The starting design is a helical minibinder of 85 residues that sits against a YkgJ family cysteine cluster protein from a Nitrospinota bacterium.

Target sequence: MPGSKADSRKRSKPKKGKSNLRVWKTPEQRRLEREAPQVIPMYKTNRERHLDEIQRWMDENLPPPDTPEWEALCTGCGKCCYDKVWEGDRLLLLTSACPYLEVETNRCRVYPERFEIEPMCLPIGPEIIEMGGLPEDCPYVENFPGYRGPKVVDKSLDEM

Starting design: MSEKSREILEEYQKLKHKMVEYLVEKGFSELQARILLFELKMMMPHIGESAIKKALRENDPEKAREIKKELRKKFKEFVEEILKQ

Co-folded model of the target and the binder:
Amino acid sequence: MPGSKADSRKRSKPKKGKSNLRVWKTPEQRRLEREAPQVIPMYKTNRERHLDEIQRWMDENLPPPDTPEWEALCTGCGKCCYDKVWEGDRLLLLTSACPYLEVETNRCRVYPERFEIEPMCLPIGPEIIEMGGLPEDCPYVENFPGYRGPKVVDKSLDEM
Amino acid sequence: MSEKSREILEEYQKLKHKMVEYLVEKGFSELQARILLFELKMMMPHIGESAIKKALRENDPEKAREIKKELRKKFKEFVEEILKQ
């Protein structure tokens, strides 16, 4: 295959409100790669390589997910529940938050069921780290080399 | 909160779950589907939950329903673009 989809799309930074299509293998493409690997060359995009690198770092440096040790890393700062929007290639962290965040305590009032209740609530994983969606002092990323967190701004989502 | 505003927010919540189900039906894992919705939210804040809530705070439920319809339309376009890759 010619260069990765990310390589062929050395594009300017994404614009606000425009489609930001990251390179994803479709379910059909993944099926074809499993069923006929000798016929369809397997090629990882630059993004897929980056996500693999992040996953490897997590495997080597963090407890396994879904363990008490993993949960114990969270300081309860609440910042990951605040709204985020793209500004160029960096997320902004806004002053408005998920409706389930109790602002005075920084606790999610639906924490045990958060993933069932809110489809847009993501577990911590390579994708949110790759996007820079966690604050730089979050224990899940504070030792990740070169990590850059969201830029804190004094605006709510309504003001954007 | 008025009963109409509450109804519209409940409809929006159901729409988000249906979007996940639609992506899973297309063969994405649940995690991948949720990541795509998260990315869509960050790309189009003007037709998402905040815009719906703003319209409701301004006592304009018809605007809120129009925003929800536009979100559904843009979601389908977004998915079709991904599936063409």

Nothing here is measured: all structures and effects on binding are computed predictions.

The binder's second helix lies across target Trp24, Met120, Leu122 and Met131, while its first helix meets the stretch around target Pro119. Binder Lys16, Glu39 and Arg57 form salt bridges with target Glu118, Arg47 and Asp158, respectively. Every mutation is made in the binder, on the best version so far, called the working design.

## Mutant 1

What follows from changing lysine 26 to arginine, phenylalanine 38 to methionine and glutamine 85 to arginine? Phe38 rests on target Leu122, Ile128 and Met131; the other two only graze the target.

Result: Predicted affinity is about unchanged, and the starting design stays. In a shifted pose, Met38 meets target Met120 and Leu122, and neither arginine finds a lasting partner. Methionine may be an adequate hydrophobic substitute.

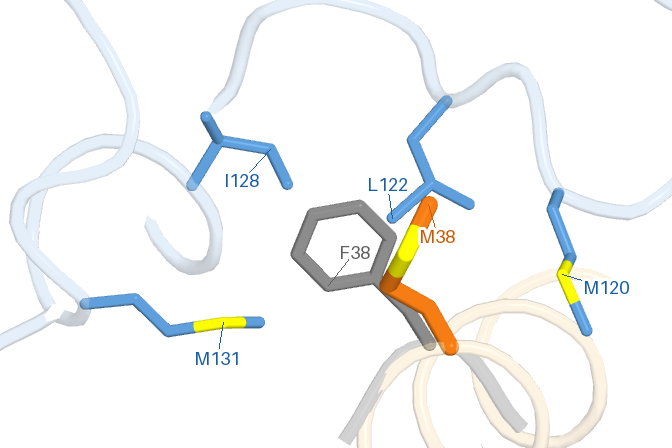
Phenylalanine 38 to methionine, old side chain gray and new orange, with target Met120, Leu122, Ile128 and Met131 in blue. Each close-up shows one of several predicted models, with close polar atoms joined by dashes; the discussion ignores those that don't recur across predictions.

## Mutant 2

Lys16 and Glu39 hold their salt bridges, and Met42 lies against target Lys84, Trp86 and Leu91. What happens with lysine 16 to glutamate, glutamate 39 to leucine and methionine 42 to leucine?

Result: Predicted affinity decreases sharply. No reliable pose emerges, so the new contacts are unknown. Losing both charge pairings is a plausible cause.

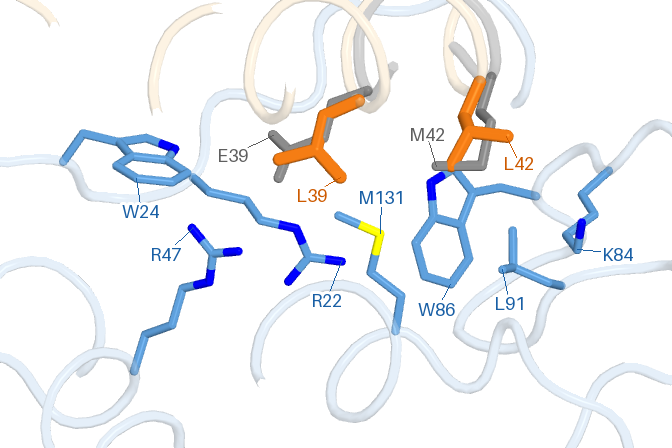
Methionine 42 to leucine and glutamate 39 to leucine, overlaid on the earlier pose, with target Arg47, Trp86 and Leu91.

## Mutant 3

How do lysine 16 to valine, leucine 36 to isoleucine and methionine 43 to threonine fare? Lys16 pairs with target Glu118, Leu36 touches target Trp24, and Met43 skims the region around target Ser19.

Result: Predicted affinity decreases. Val16 and Ile36 preserve the packing, and Thr43 grazes target Trp86. The bridge to target Glu118 disappears, as do hydrogen bonds to target Ile117 and Asp158, which may explain the decline.

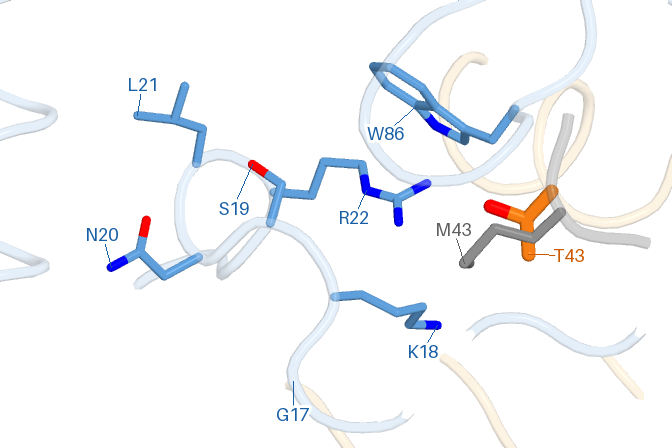
Methionine 43 to threonine, with target Ser19, Leu21 and Trp86.

## Mutant 4

Ile35 touches target Trp24, Leu122 and Glu127, Phe38 covers the patch around target Ile128, and Phe78 meets target Leu21. What comes of isoleucine 35 to valine, phenylalanine 38 to tyrosine and phenylalanine 78 to tyrosine?

Result: Predicted affinity increases, and this becomes the working design. Both tyrosines keep the old partners, while Val35 lets go of target Trp24. Binder Leu31 now reaches target Glu127, and binder Arg34 adds a hydrogen bond to the backbone of target Pro119. The helix may seat better, though no single mutation can be credited.

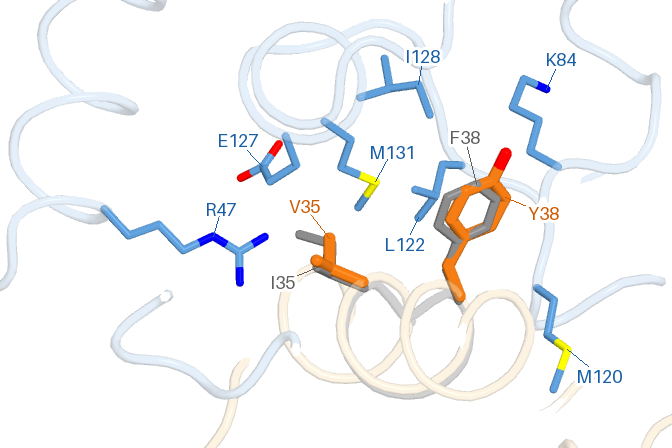
Phenylalanine 38 to tyrosine and isoleucine 35 to valine, with target Leu122, Glu127, Ile128 and Met131.

## Mutant 5

What about glutamine 13 to tryptophan, phenylalanine 28 to tryptophan and tyrosine 38 to leucine? Gln13 hydrogen-bonds to the backbone of target Ile117, Phe28 has no stable partner, and Tyr38 covers target Leu122, Ile128 and Met131.

Result: Predicted affinity holds roughly level, so the mutations are not kept. Trp13 retains the hydrogen bond, Trp28 reaches target Pro27, and Leu38 loses target Ile128. Gains and losses may cancel.

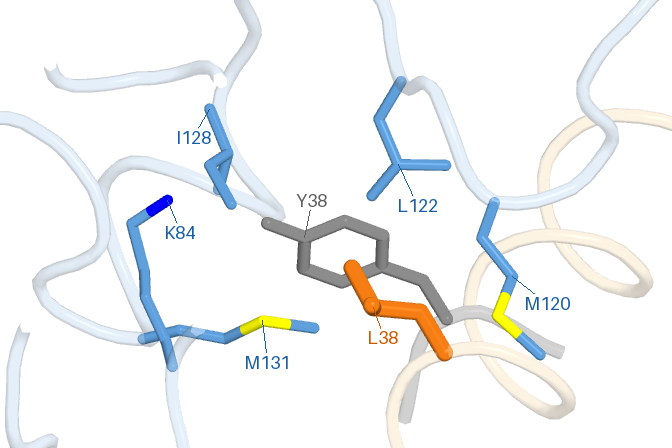
Tyrosine 38 to leucine, with target Leu122, Ile128 and Met131.

## Mutant 6

Glu39 pairs with target Arg47, Lys41 leans on target Met120, and Glu81 brushes target Leu21. What is the effect of glutamate 39 to isoleucine, lysine 41 to glutamate and glutamate 81 to aspartate?

Result: There is a decrease in predicted affinity. The pose moves, with Glu41 still on target Met120 and Asp81 unengaged. Ile39 touches target Met131 but cannot pair with a charge, probably the main cost.

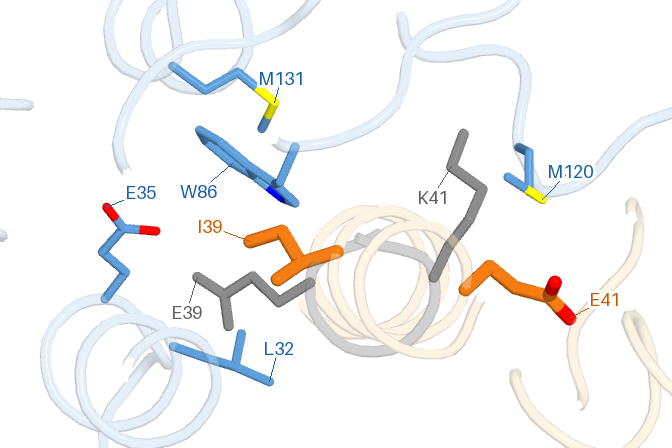
Glutamate 39 to isoleucine and lysine 41 to glutamate, old binder overlaid on the new pose, with target Met120 and Met131.

## Mutant 7

How does the design respond to arginine 34 to lysine, glutamate 49 to glutamine and tyrosine 78 to tryptophan? Arg34 hydrogen-bonds to the target backbone at Phe115, Glu118, Pro119 and Cys121. Glu49 sits near the like charge of target Glu118, and Tyr78 touches target Leu21.

Result: Predicted affinity decreases. Gln49 meets target Pro99 and Trp78 keeps target Leu21, but Lys34 hydrogen-bonds only to target Phe115. Lysine's amine probably cannot span the backbone oxygens that arginine's broad guanidinium group reaches.

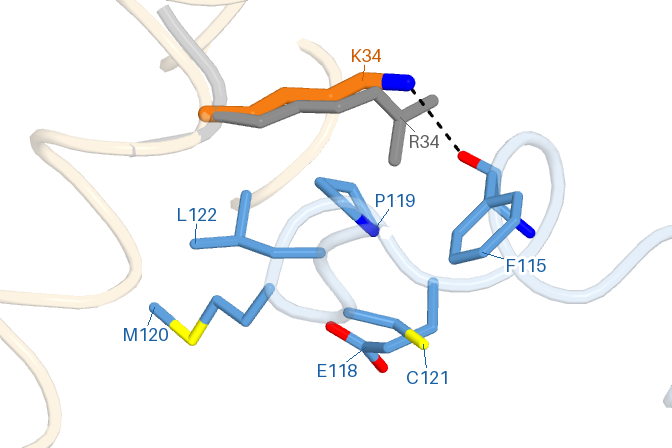
Arginine 34 to lysine, with target Phe115, Glu118, Pro119 and Cys121.

## Mutant 8

Glu39 bridges to target Arg47, Met43 contacts target Lys18 and Ser19, and Pro45 rests on target Val85 and Leu157. What follows from glutamate 39 to valine, methionine 43 to leucine and proline 45 to isoleucine?

Result: The decrease in predicted affinity is large. The binder shifts: Leu43 finds target Trp86, Val39 only brushes target Met131, and Ile45 makes no lasting contact. Losing proline's rigidity and packing may compound the missing salt bridge.

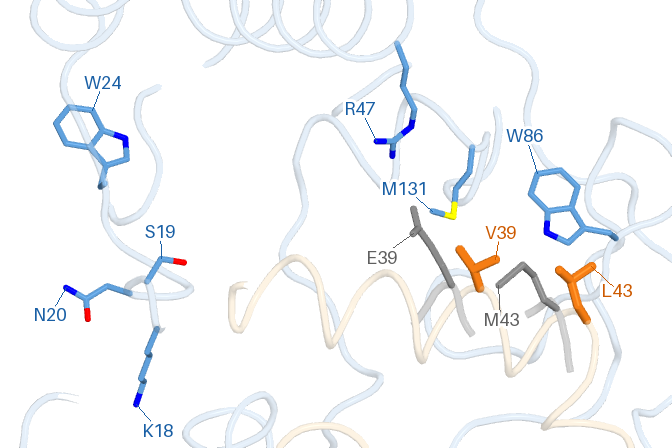
Glutamate 39 to valine and methionine 43 to leucine, with target Lys18, Arg47, Trp86 and Met131.

## Mutant 9

What do tyrosine 38 to phenylalanine, lysine 41 to glutamate and glutamate 81 to arginine do? Tyr38 covers the patch around target Leu122, Lys41 touches target Met120, and Glu81 grazes target Leu21.

Result: Predicted affinity hardly moves, and the working design stays. Phe38 contacts target Leu91, Met120, Leu122 and Met131, Glu41 keeps target Met120, and Arg81 is free. That Glu41 is tolerated here suggests position 39 was the problem in mutant 6.

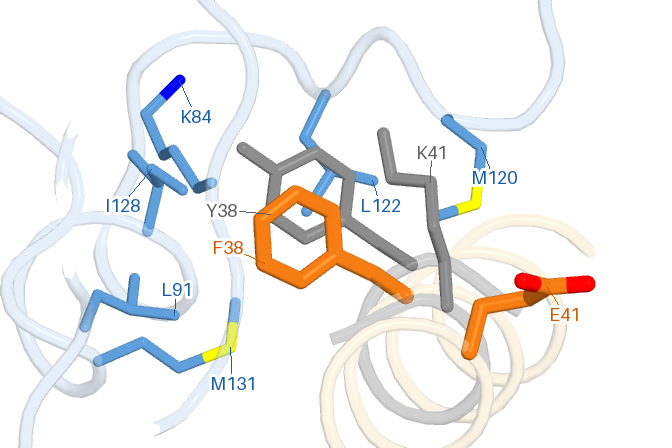
Tyrosine 38 to phenylalanine and lysine 41 to glutamate, with target Leu91, Met120, Leu122 and Met131.

## Mutant 10

Gln13 bonds to target Ile117, Val35 touches target Leu122 and Glu127, and Leu37 meets target Met120. How do glutamine 13 to tryptophan, valine 35 to methionine and leucine 37 to isoleucine fare?

Result: Predicted affinity decreases. All three positions keep their partners, and Met35 adds target Trp24. However, binder Tyr38 loses target Ile128 and binder Glu39 loses its salt bridge, perhaps because the altered side chains disturb their neighbors.

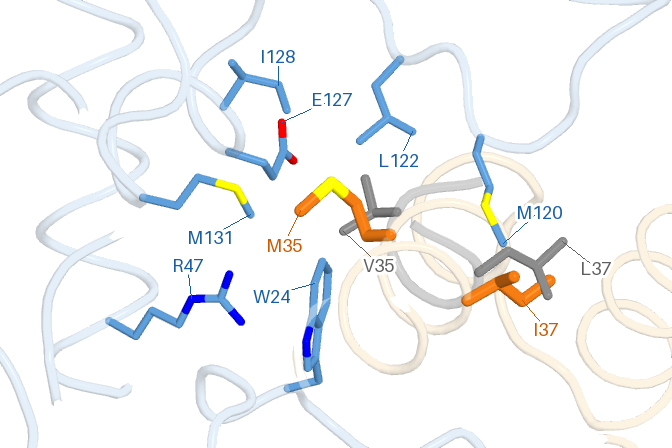
Valine 35 to methionine and leucine 37 to isoleucine, with target Trp24, Met120, Leu122 and Glu127.

## Mutant 11

What happens with valine 20 to glutamate, phenylalanine 28 to leucine and proline 45 to glutamate? Val20 skims target Pro119, Phe28 is unengaged, and Pro45 contacts target Val85 and Leu157.

Result: Predicted affinity decreases greatly. In an altered pose, Glu20 lies against target Pro119, while Leu28 and Glu45 lack stable partners. A charge against a nonpolar ring and the lost loop packing could both contribute.

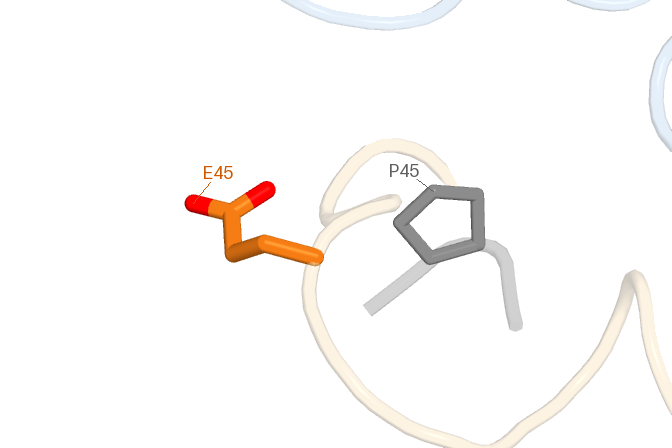
Proline 45 to glutamate, old binder overlaid on the new pose, with no target residue near enough to draw.

## Mutant 12

Leu31 touches target Pro123 and Glu127, Ser50 hydrogen-bonds to target Asp158, and Tyr78 rests on target Leu21. What comes of leucine 31 to lysine, serine 50 to proline and tyrosine 78 to glutamate?

Result: Predicted affinity decreases, despite a new salt bridge from Lys31 to target Glu127. Lys31 leaves target Pro123, Pro50 touches target Leu157 without serine's hydrogen bond, and Glu78 scarcely reaches target Leu21. These losses seem to outweigh the bridge.

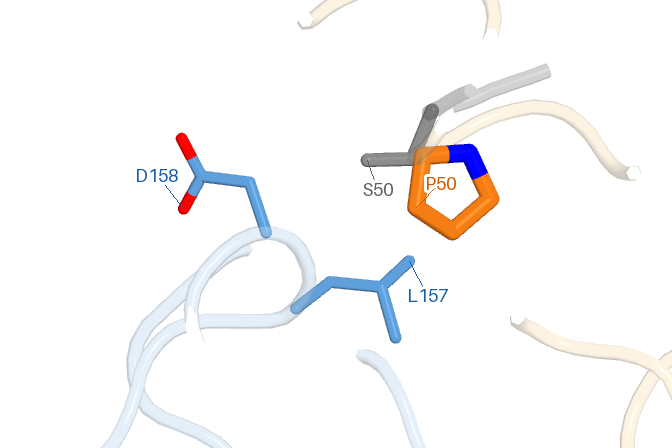
Serine 50 to proline, with target Leu157 and Asp158.

## Mutant 13

What is the effect of lysine 16 to isoleucine, leucine 31 to isoleucine and glutamate 39 to threonine? Lys16 and Glu39 pair with target Glu118 and Arg47, and Leu31 contacts target Pro123 and Glu127.

Result: This combination decreases predicted affinity. The pose changes, leaving Ile16 on target Pro119, Ile31 on target Pro123 and Thr39 hardly engaged. The remaining packing apparently cannot replace the salt bridges.

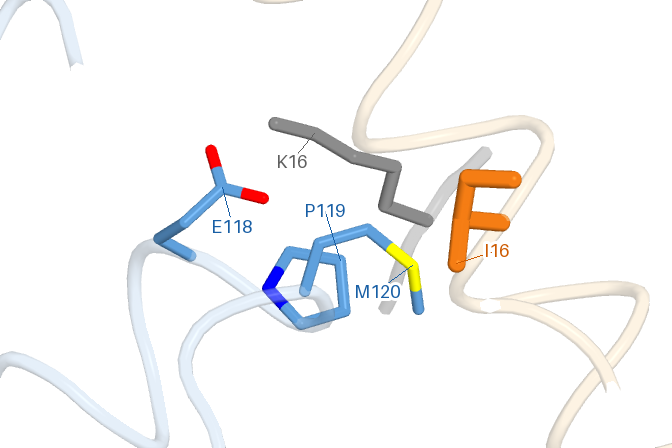
Lysine 16 to isoleucine, with target Glu118, Pro119 and Met120.

## Mutant 14

Starting from those same salt bridges and leucine contacts, what do lysine 16 to glutamate, leucine 31 to isoleucine and glutamate 39 to lysine do?

Result: Predicted affinity decreases steeply. The binder moves, and although Ile31 keeps its partners, Glu16 faces target Glu118 and Lys39 faces target Arg47. Repulsion in place of attraction likely explains why this costs more than the neutral replacements of mutant 13.

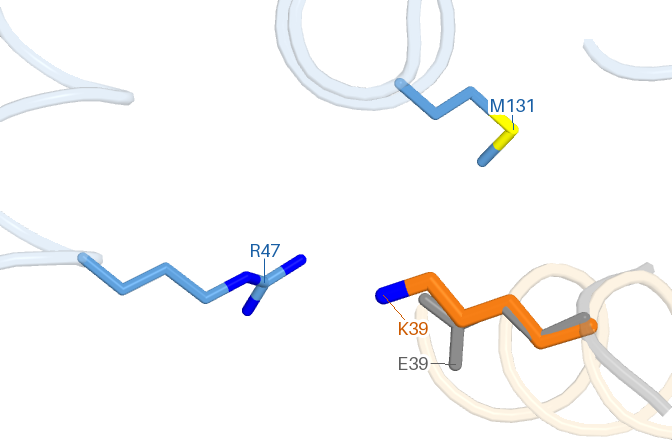
Glutamate 39 to lysine, old binder overlaid on the new pose, with target Arg47 and Met131.

## Mutant 15

Gln13 bonds to target Ile117, Lys16 pairs with target Glu118, and Leu31 touches target Pro123 and Glu127. What about glutamine 13 to lysine, lysine 16 to methionine and leucine 31 to histidine?

Result: Predicted affinity decreases. Lys13 and His31 hydrogen-bond to target Tyr100 and Glu127, respectively, and Met16 retains target Pro119 and Met120. This probably fails to offset the lost salt bridge and bonds to the target backbone.

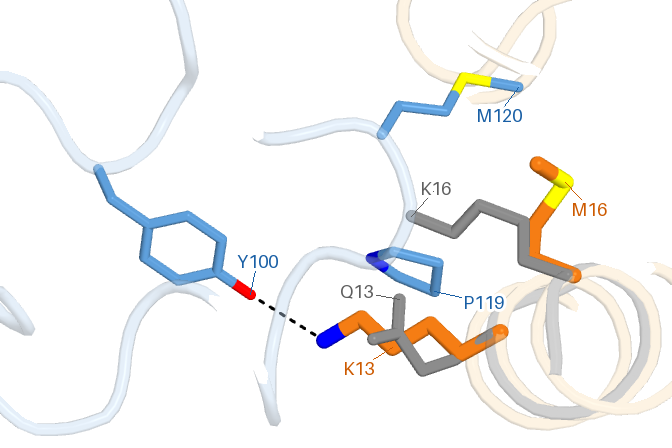
Lysine 16 to methionine and glutamine 13 to lysine, old binder overlaid on the new pose, with target Tyr100, Pro119 and Met120.

## Mutant 16

How does the design respond to histidine 17 to phenylalanine, methionine 42 to isoleucine and leucine 71 to phenylalanine? His17 bonds to the backbone of target Ile117 and touches target Pro119. Met42 contacts target Lys84, Leu91 and Met131 and shares a backbone hydrogen bond with target Trp86. Leu71 has no stable partner.

Result: Predicted affinity increases, and all three mutations enter the working design. Phe17 spreads over target Glu116, Ile117 and Pro119, Ile42 keeps every partner but target Met131, and Phe71 reaches target Met120. Broader nonpolar packing may outweigh the lost hydrogen bonds, though the contributions cannot be separated.

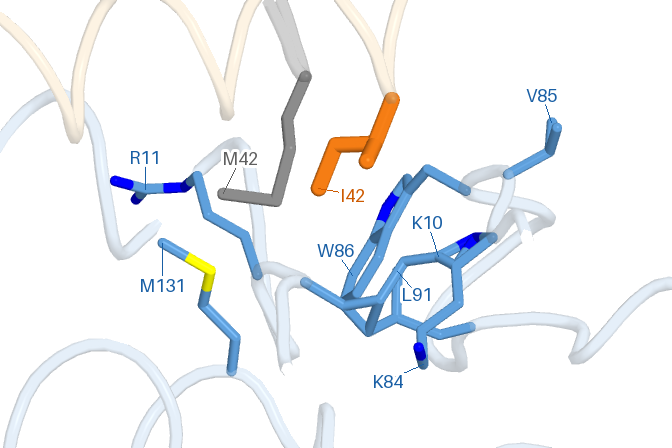
Methionine 42 to isoleucine, with target Lys84, Trp86, Leu91 and Met131.

## Mutant 17

Phe17 covers target Glu116, Ile117 and Pro119, Lys54 grazes target Asp158, and Glu81 is unengaged. What follows from phenylalanine 17 to isoleucine, lysine 54 to arginine and glutamate 81 to proline?

Result: Predicted affinity decreases. Arg54 gains a hydrogen bond to the backbone of target Asp158, but Ile17 only skims target Pro119. The missing ring is a likely cause, and proline may also disturb the binder's fourth helix.

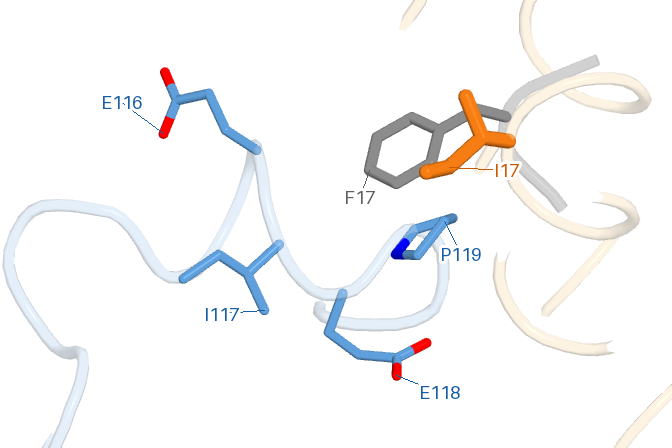
Phenylalanine 17 to isoleucine, with target Glu116, Ile117 and Pro119.

## What the target wants

The best design is mutant 16, which also carries the mutations of mutant 4. Its predicted affinity is far above the starting design's, and its interface is modelled with confidence.

Final design: MSEKSREILEEYQKLKFKMVEYLVEKGFSELQARVLLYELKIMMPHIGESAIKKALRENDPEKAREIKKEFRKKFKEYVEEILKQ

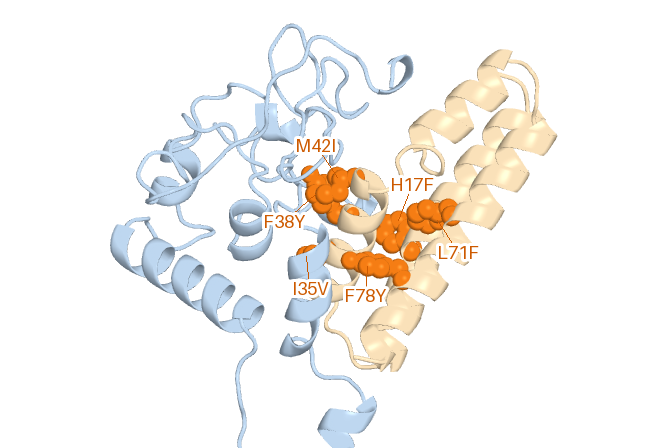
The final complex, target pale blue and binder pale orange, with side chains that differ from the start as orange spheres.

Because the mutations come in groups, lessons about single positions are inferences. The predictions favor a binder with Lys16 opposite target Glu118, Glu39 opposite target Arg47, and Arg34 bonding to the target backbone around Pro119.

Around these anchors they favor nonpolar packing: Phe17 over target Ile117 and Pro119, Leu31 on target Pro123, a compact Val35 on target Leu122, Ile42 against target Leu91, Pro45 on target Val85 and Phe71 on target Met120. Binder position 38, finally tyrosine, appears to accept several bulky hydrophobic side chains, and position 41 can carry either charge.

The predictions disfavor replacing binder Arg34, Leu31 or Pro45, trading the ring at position 17 for isoleucine, and neutralizing or, above all, reversing the charges at positions 16 and 39.